Scientist: The target is a NUDIX hydrolase from Bacillales: MERLKNRRREFSATVYVLSESRDSLMFVRRRKPPFIGSFLPPGGHLDENETPDEAALREVLEETGYPIKLLSAAQHEPLEDVVTALAAPLAIQLEPIDDEHDHIDFIYLGQVTGDSVELSEEEEGGVWLTVEQLDEQPMPESVRAAAKRILAGALNNY

The starting minibinder is: GIYTDEIGDTLTLWLDPEDSDEELSEDGEDAFEYIFENAEDADGQNEKVLAFLRNFPRYVIRARRR

Predicted complex (target, then binder):
């Protein structure tokens, strides 16, 4: 694990966002090289002093226009005696981004709570993908596998 | 479970009850410690995040044990 020495490490949040009916997940298309058109869940860096769940809500709203709630399954109860009561993520990921830095990414499950709002001119908004569409679209294999697992109902207790 | 993507360098700790009600395997404990140590080196300004990470296994106990 020595390859992480002398690299910047930044926190980020990513959200798998379920539709109201839970039959699709929200994705955003990558607009920058090297792979334009690849689908990723919405997400981004934490702002200073931001918690991962705050970043998750903010990033989804910014990128897709949708307000969401984060889902905690009955088996994933928040620790209410912690100074900050935070939603429990599905996963934490250490991900090399390039030769100079890594992300420590907090991965959440969420669900839309309302209609989309106006986006800035720079944002294309989100795209809803069903389980059948996951095999039809370019995306990282780890993302595809997670999305399929979520849509197959492995996390229905949320 | 823990998996890497095809580039071989991404480490993911999924907190999923599907694996076991038992304690984390030695490999699972090593993966968590590695992520936490990297988080401690990342940014001293992120004390809220570090406090969250210290308690993270308790948030998803069903999947990973306590």
């Amino acid at each position: 694990m020595e390859r992480l020495k002398n690299r910047r490490r930044e926190f980020s949040a990513t959200v798998y966002v379920l539709s109201e009916s839970r039959d699709s997940l929200m994705f955003v298309r990558r607009r920058k090289p090297p792979f334009i058109g690849s689908f990723l869940p919405p997400g981004g860096h934490l702002d200073e002093n931001e918690t991962p769940d705050e970043a998750a809500l903010r990033e989804v709203l910014e990128e897709t226009g949708y307000p969401i709630k984060l889902l905690s399954a009955a088996q994933h109860e928040p620790l209410e005696d912690v100074v900050t009561a935070l939603a429990a993520p599905l996963a934490i990921q250490l991900e090399p981004i390039d030769d100079e830095h890594d992300h420590i990414d907090f991965i959440y499950l969420g669900q839309v709570t309302g209609d989309s709002v106006e986006l800035s001119e720079e944002e294309e908004g989100g795209v809803w993908l069903t389980v059948e569409q996951l095999d039809e679209q370019p995306m990282p294999e780890s993302v595809r596998a997670a999305a399929k697992r979520i849509l197959a109902g492995a996390l229905n207790n949320y | 479970g823990i998996y890497t993507d095809e580039i071989g360098d991404t480490l993911t700790l999924w907190l999923d009850p599907e694996d076991s009600d038992e304690e984390l395997s030695e490999d699972g404990e090593d993966a968590f410690e590695y992520i936490f140590e990297n988080a401690e080196d990342a940014d001293g300004q992120n004390e809220k995040v570090l406090a969250f990470l210290r308690n993270f296994p308790r948030y998803v106990i069903r999947a990973r044990r306590r």

Colleague: Every structure and binding outcome here is a prediction from a modelled interface, not a measurement.

Scientist: The first candidate carries T12K and R58S. The binder's strand residue Thr12 hydrogen-bonds to the target's Gln93, and its helical Arg58 grazes the target's Glu77 and Leu79. Is binding predicted to strengthen or weaken?

Colleague: To weaken, with no reliable pose, so the starting design remains the template, our best so far. Lysine may suit the strand less well than threonine, but either substitution could be responsible.

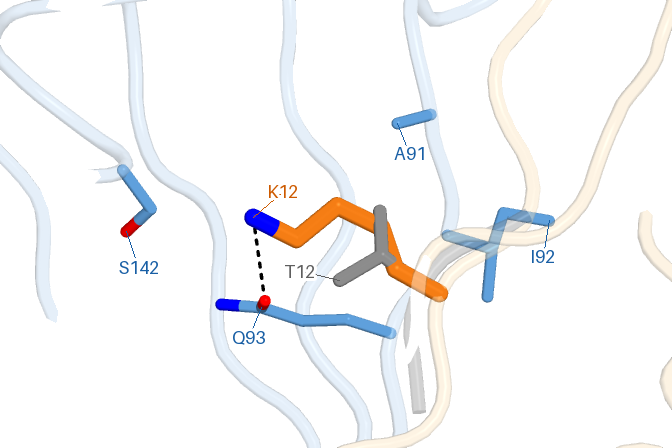
T12K beside the target's Ala91, Ile92 and Gln93, with the old side chain gray, the new one orange and target residues blue. These views use one predicted model apiece and draw its polar contacts as dashes; a bond that most other predictions lack is treated as absent in the text.

Scientist: Next are D9Q and A39M. The binder's loop residue Asp9 rests on the target's Pro96, and Ala39, in its first helix, on the target's Phe11. Where does this land relative to the template?

Colleague: Below it in predicted binding, and its placement is uncertain. Methionine may be too long for a spot that alanine fills, though the lost charge could also matter.

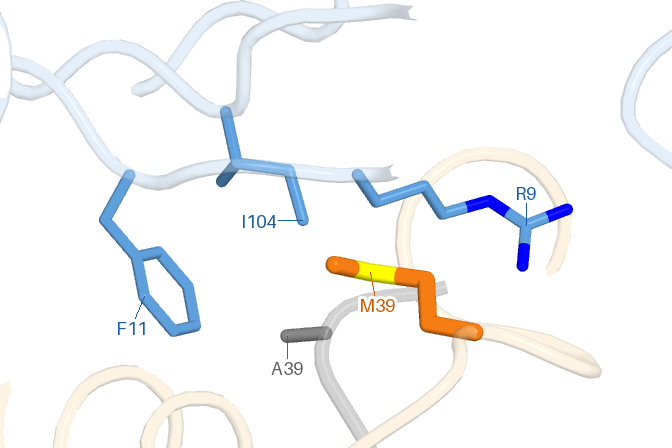
A39M laid onto the template's pose, near the target's Arg9, Phe11 and Ile104.

Scientist: V49S and F52Y alter the binder's second helix. Val49 touches the target's Phe11, Pro52 and Phe106, while Phe52 touches the target's Leu86, Pro89 and Phe106. How would you characterise the outcome?

Colleague: Impaired binding is predicted, without a dependable pose. Both substitutions bring a hydroxyl to a greasy patch, where shedding its water is probably costly.

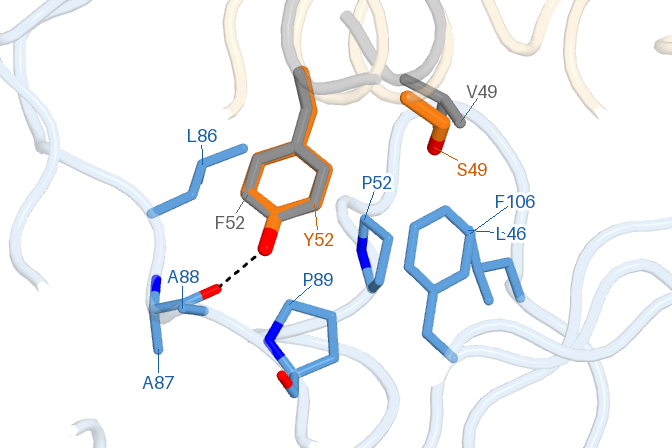
F52Y and V49S among the target's Pro52, Leu86, Pro89 and Phe106.

Scientist: Take L15I, D16F and N55T. The binder's Leu15 pairs its backbone with the target's Leu90, its neighbour Asp16 has no lasting contact, and its Asn55 lies against the target's Leu79 and Val82. Improvement or regression?

Colleague: A predicted regression, with no trustworthy arrangement. Branching near the backbone or an exposed ring might disturb the strand's end, but the causes can't be separated.

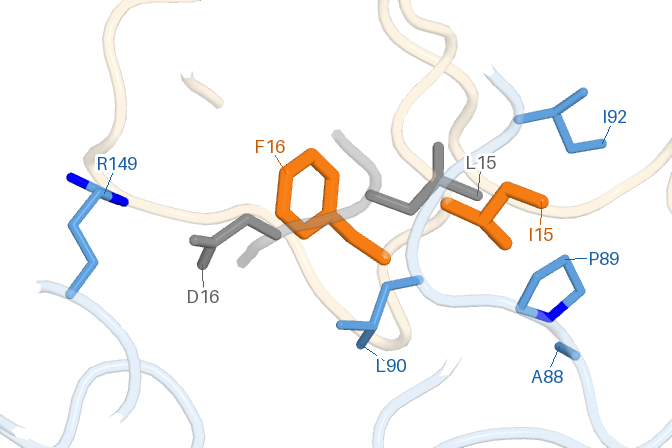
L15I and D16F near the target's Pro89, Leu90 and Arg149.

Scientist: Now L13I and Y59A. The binder's Leu13 makes a backbone hydrogen bond to the target's Ile92, and its helical Tyr59 covers the target's Leu79 and Ala88. Would you expect a destabilised complex?

Colleague: No, stability likely stays about the same, and the template stands. Ile13 keeps the bond, and Ala59 still reaches the target's Leu79. The binder's Ile35 also meets the target's Ile92, perhaps offsetting the missing ring.

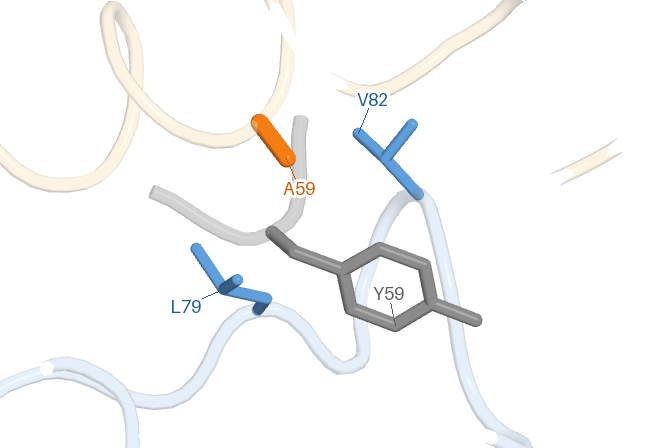
Y59A near the target's Leu79 and Val82, with the old binder laid onto the new pose.

Scientist: F52K and R58Y replace the binder's ring on the target's Leu86, Pro89 and Phe106, and the arginine skimming the target's Glu77 and Leu79. Stronger or weaker?

Colleague: Predicted to be weaker, with the docking unresolved. A charge probably fits that hydrophobic patch poorly, although both candidates that remove the binder's Arg58 also fall back.

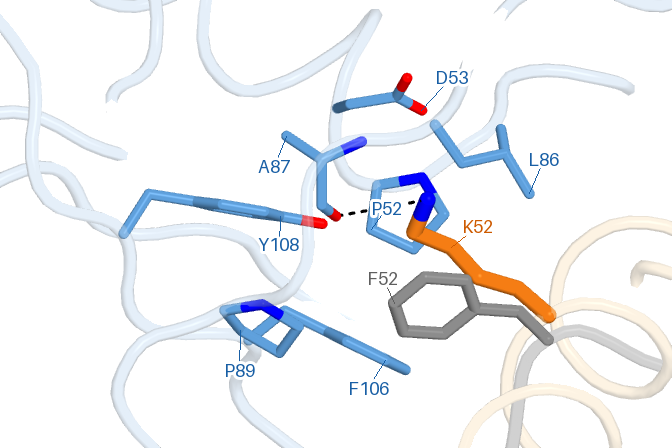
F52K among the target's Pro52, Asp53, Leu86, Pro89 and Phe106.

Scientist: What about L15K with N46F? The binder's Leu15 pairs with the target's Leu90, and its loop residue Asn46 leans on the target's Phe11. Where does this one land?

Colleague: Far below the template in the predictions, with no settled pose. Lysine may disrupt nonpolar packing around the strand, or phenylalanine may crowd the loop.

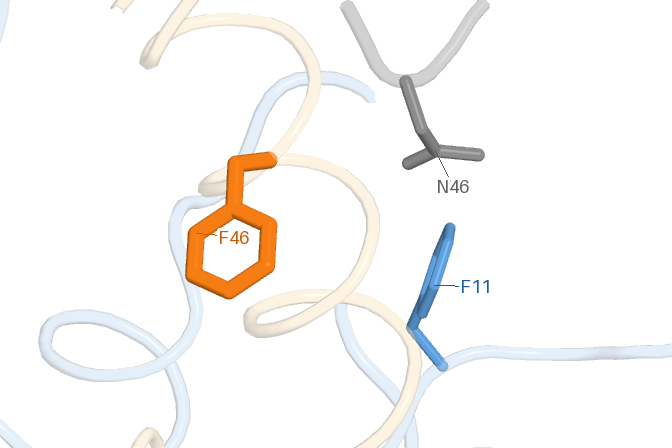
N46F laid onto the template's pose, beside the target's Phe11.

Scientist: Then come T10E and Y34V. The binder's strand residue Thr10 touches the target's Gln93 and Glu95. Its helical Tyr34 hydrogen-bonds to the backbone of the target's Met1 and packs against that residue and Leu94. What is the outcome?

Colleague: Greatly impaired binding is predicted, and no pose is convincing. Glu10 could be repelled by the target's Glu95, while valine loses tyrosine's reach and is a poor helix former.

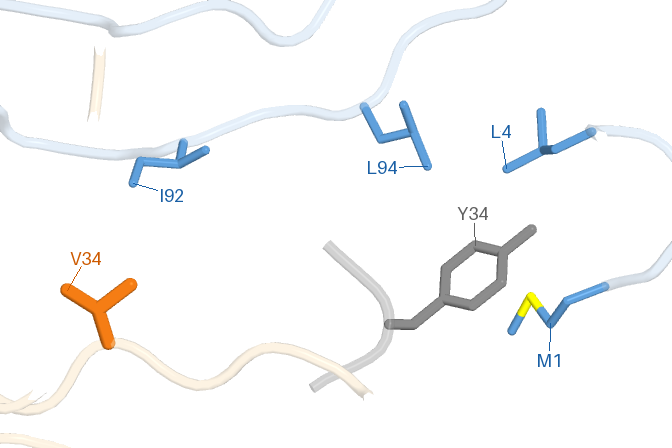
Y34V laid onto the template's pose, near the target's Met1, Leu4 and Leu94.

Scientist: Consider Y3R and N38A. Tyr3, in the binder's first strand, has no regular contact. Its helical Asn38 hydrogen-bonds to the target's Arg9 and packs on that residue and Leu94. Improvement or regression?

Colleague: A predicted improvement, and the new template. Ala38 keeps the packing without the bond, and the binder's Ile35 meets the target's Ile92. Alanine may steady the helix and let it sit closer. The binder's Arg3 lies near the target's like-charged Arg149, which doesn't explain a gain.

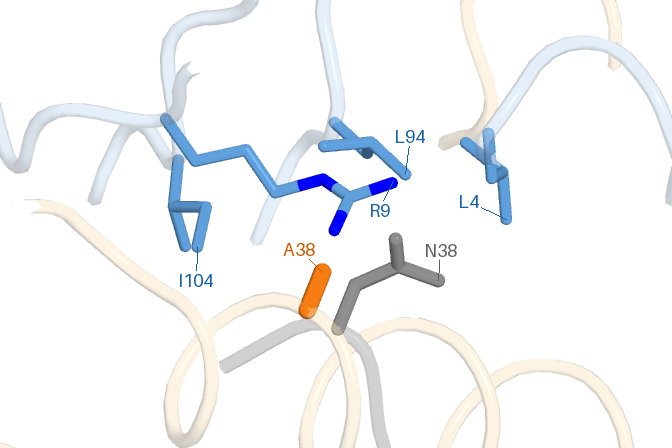
N38A beside the target's Leu4, Arg9, Leu94 and Ile104.

Scientist: Next are D5E and Y34E. Asp5, in the binder's first strand, makes no steady contact, and its Tyr34 now rests on the target's Met1 and Leu4. Would you expect these to destabilise the complex?

Colleague: No, it is likely stabilised, and both carry forward. Glu5 stays clear of the target and Glu34 only brushes the target's Leu94, so contacts don't account for it. The ring seems dispensable here, and glutamate may suit the helix better than valine does.

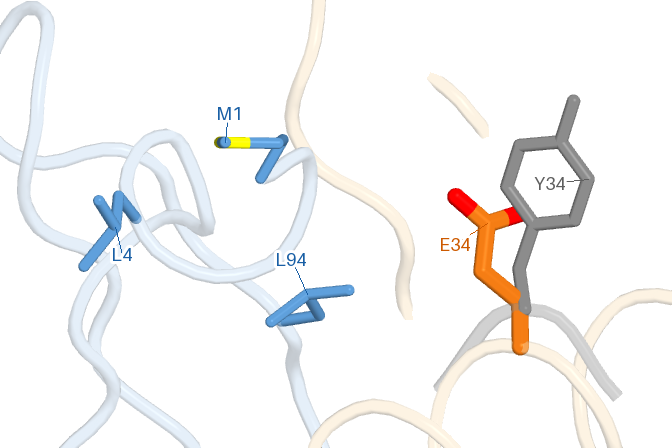
Y34E near the target's Met1, Leu4 and Leu94.

Scientist: I35E and F56M change one residue in each binder helix. Both touch the target's Ile92, and Phe56 also touches the target's Pro89. Is binding predicted to strengthen or weaken?

Colleague: To weaken sharply, leaving no credible pose. Glutamate would probably bury a charge against the target's Ile92, and methionine lacks the ring's broad, rigid face.

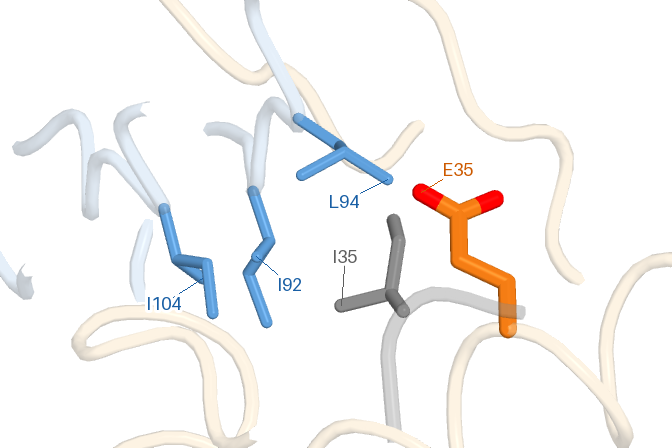
I35E laid onto the template's pose, near the target's Ile92, Leu94 and Ile104.

Scientist: Now Q45A, K48R and V49I. The binder's loop residue Gln45 has no persistent contact. Its helical Lys48 touches the target's Thr51, and its Val49 the target's Phe11, Pro52 and Phe106. Where does this candidate land?

Colleague: Above the template in predicted binding, so it takes over. Ala45 settles on the target's Phe11, Arg48 grazes the target's Thr51, Ala85 and Leu86, and Ile49 keeps valine's partners. The binder's Asp41 loses its salt bridge to the target's Arg9. Closer nonpolar packing may outweigh that, though no substitution earns the credit alone.

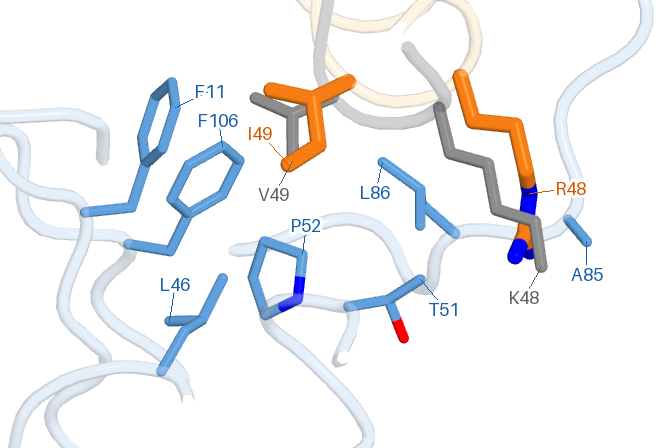
V49I and K48R among the target's Phe11, Thr51, Pro52, Leu86 and Phe106.

Scientist: L11I comes with I49V, which restores valine. The binder's Leu11 pairs its backbone with the target's Leu94, and its Ile49 sits on the target's Phe11, Pro52 and Phe106. How would you characterise this one?

Colleague: Improved binding is predicted, making it the template. Ile11 keeps the backbone bond, and Val49 touches the target's Phe11, Leu46 and Phe106. The binder's Leu13, Phe32 and Ile35 gather on the target's Ile92, while its Phe52 leaves the target's Leu86 and Pro89. Isoleucine favors strands and may help seat this one, but the reversion could contribute too.

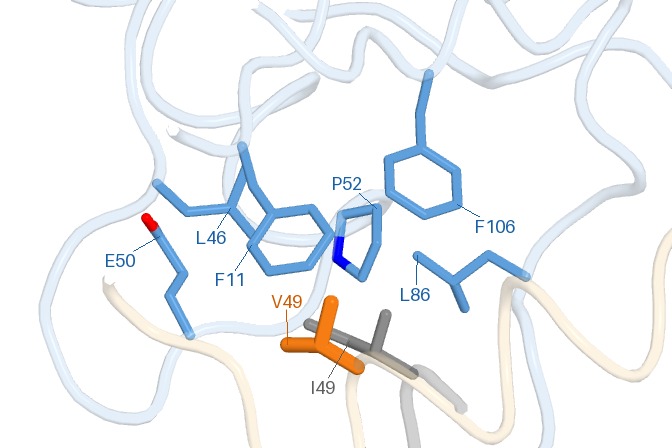
I49V among the target's Phe11, Leu46, Pro52 and Phe106.

Scientist: I11W and W14F both lie on that strand. The binder's Ile11 pairs with the target's Leu94, and its Trp14 spans the target's Leu90, Ala91 and Ala146. Improvement or regression?

Colleague: A large predicted regression. Trp11 keeps the pairing and reaches the target's Met1, but Phe14 retains only the target's Ala91. The binder's Leu13 and Phe32 also leave the target's Ile92. The smaller ring probably covers too little, and the larger one may unseat the strand.

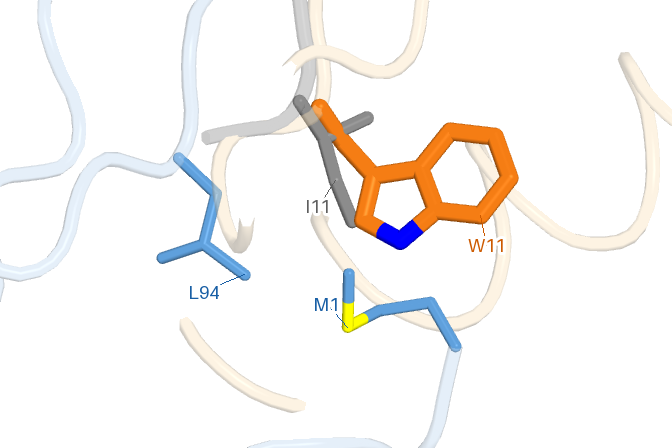
I11W beside the target's Met1 and Leu94.

Scientist: Take A45Q with F56M. The binder's Ala45 touches the target's Phe11, and its Phe56 the target's Pro89, Ala91 and Ile92. Would you expect destabilisation?

Colleague: Yes, the complex is likely much less stable. The pose shifts, Gln45 has no steady contact, and Met56 loses the target's Ala91. The binder's Leu13 and Phe32 slip off the target's Ile92. Both candidates with F56M fall far, suggesting the ring matters, though neither isolates it.

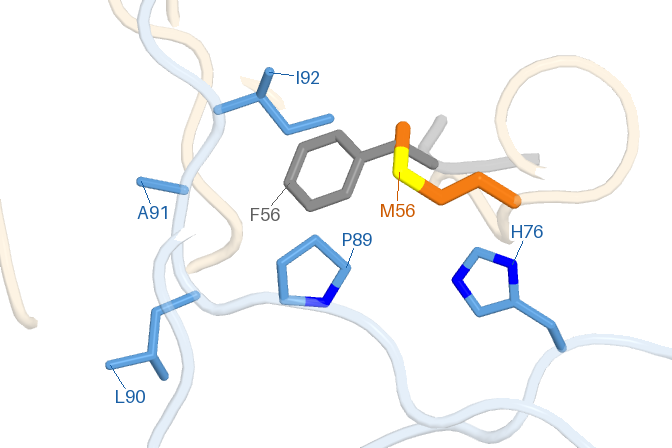
F56M beside the target's Pro89, Ala91 and Ile92.

Scientist: Next are E18H and R48K. The binder's loop residue Glu18 skims the target's Ala154. Its Arg48 now hydrogen-bonds to the backbone of the target's Asn49 and rests on the target's Thr51. Stronger or weaker?

Colleague: Predicted to be weaker. His18 just brushes the target's Asn157, and Lys48 keeps the packing but loses the bond. The binder's Phe52 also leaves the target's Thr51 and Asp53. Arginine's longer reach may help hold this end of the helix.

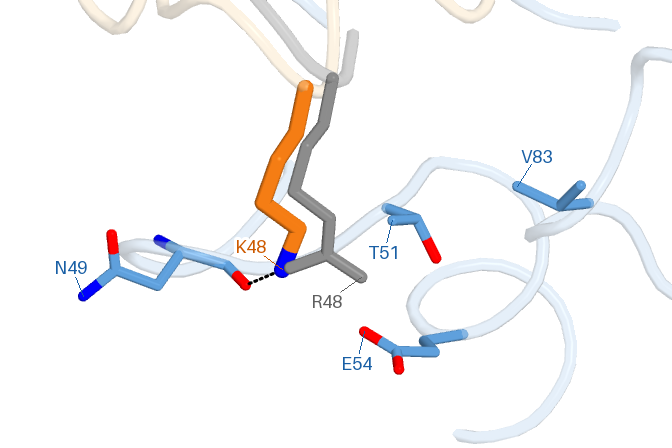
R48K near the target's Asn49, Thr51 and Glu54.

Scientist: What about R3Y and L15F? The binder's Arg3 sits near the target's Arg149, and its Leu15 pairs with the target's Leu90. Where does this land?

Colleague: Far below the template, as modelled. Tyr3 hydrogen-bonds to the target's Arg149, and Phe15 keeps the pairing while reaching the target's Ala73 and Tyr158. Yet the binder's Leu13 and Phe32 lose the target's Ile92, so gains at the edge may cost packing in the middle.

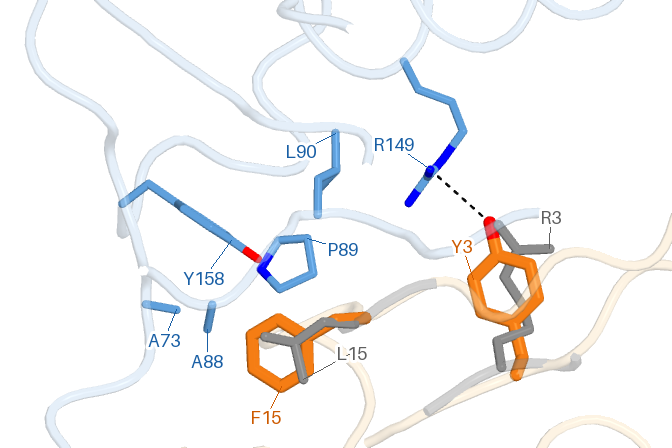
L15F and R3Y near the target's Ala73, Leu90, Arg149 and Tyr158.

Scientist: Now L15F comes with E18D, changing the binder's leucine paired with the target's Leu90 and its glutamate grazing the target's Ala154. What is the outcome?

Colleague: Severely impaired binding is predicted. Phe15 stays paired and packs on the target's Leu90 and Tyr158, while Asp18 skims the target's Ala154 and Asn157. The same packing on the target's Ile92 disappears. Seeing that with different companion substitutions points to Phe15 as a poor fit.

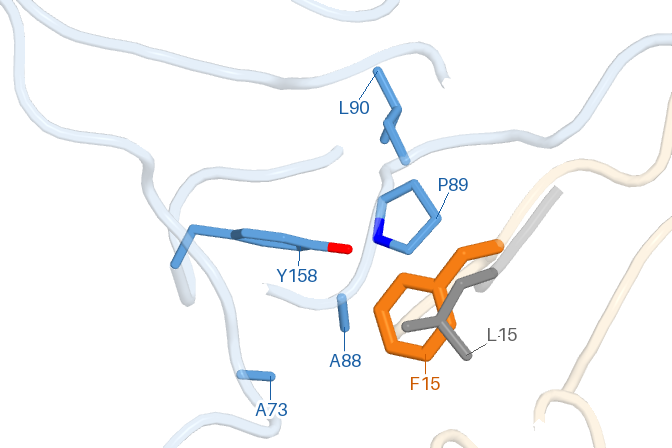
L15F near the target's Ala73, Pro89, Leu90 and Tyr158.

Scientist: Which design is best overall?

Colleague: The template formed by L11I and I49V. It differs from the start by Y3R, D5E, L11I, Y34E, N38A, Q45A and K48R, and is predicted to bind far better, with a confidently modelled interface: GIRTEEIGDTITLWLDPEDSDEELSEDGEDAFEEIFEAAEDADGANERVLAFLRNFPRYVIRARRR

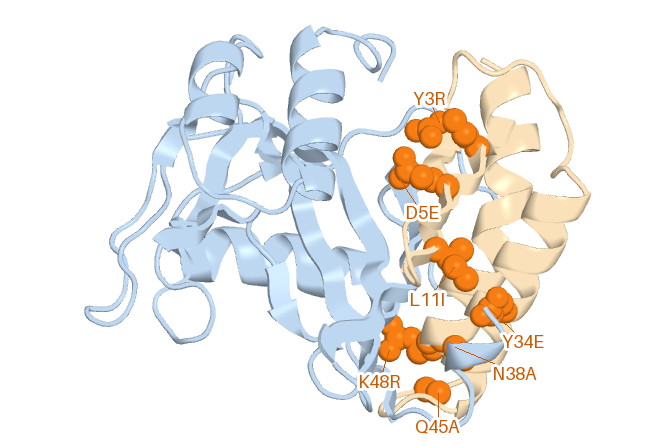
The final complex, with the target pale blue, the binder pale orange and side chains that differ from the start as orange spheres.

Scientist: So what does this target want from a binder?

Colleague: The predictions favor a strand whose positions 11, 13 and 15 pair with the target's Leu94, Ile92 and Leu90. Isoleucine suits 11, leucine suits 13 and 15, and Thr12 and Trp14 cover the strand's other face. The binder's Leu13, Phe32, Ile35, Leu53 and Phe56 surround the target's Ile92.

They also favor small side chains at binder positions 38, 39 and 45, against the target's Arg9 and Phe11, with Val49 and Phe52 on the target's Phe106 and Arg48 reaching the backbone of the target's Asn49.

Since the substitutions come in groups, the cautions are inferences. Avoid charged or polar groups at binder positions 35, 49 and 52, large rings at 11 and 15, and smaller side chains at 14 and 56. Extra contacts at the rim seem a poor trade for packing around the target's Ile92.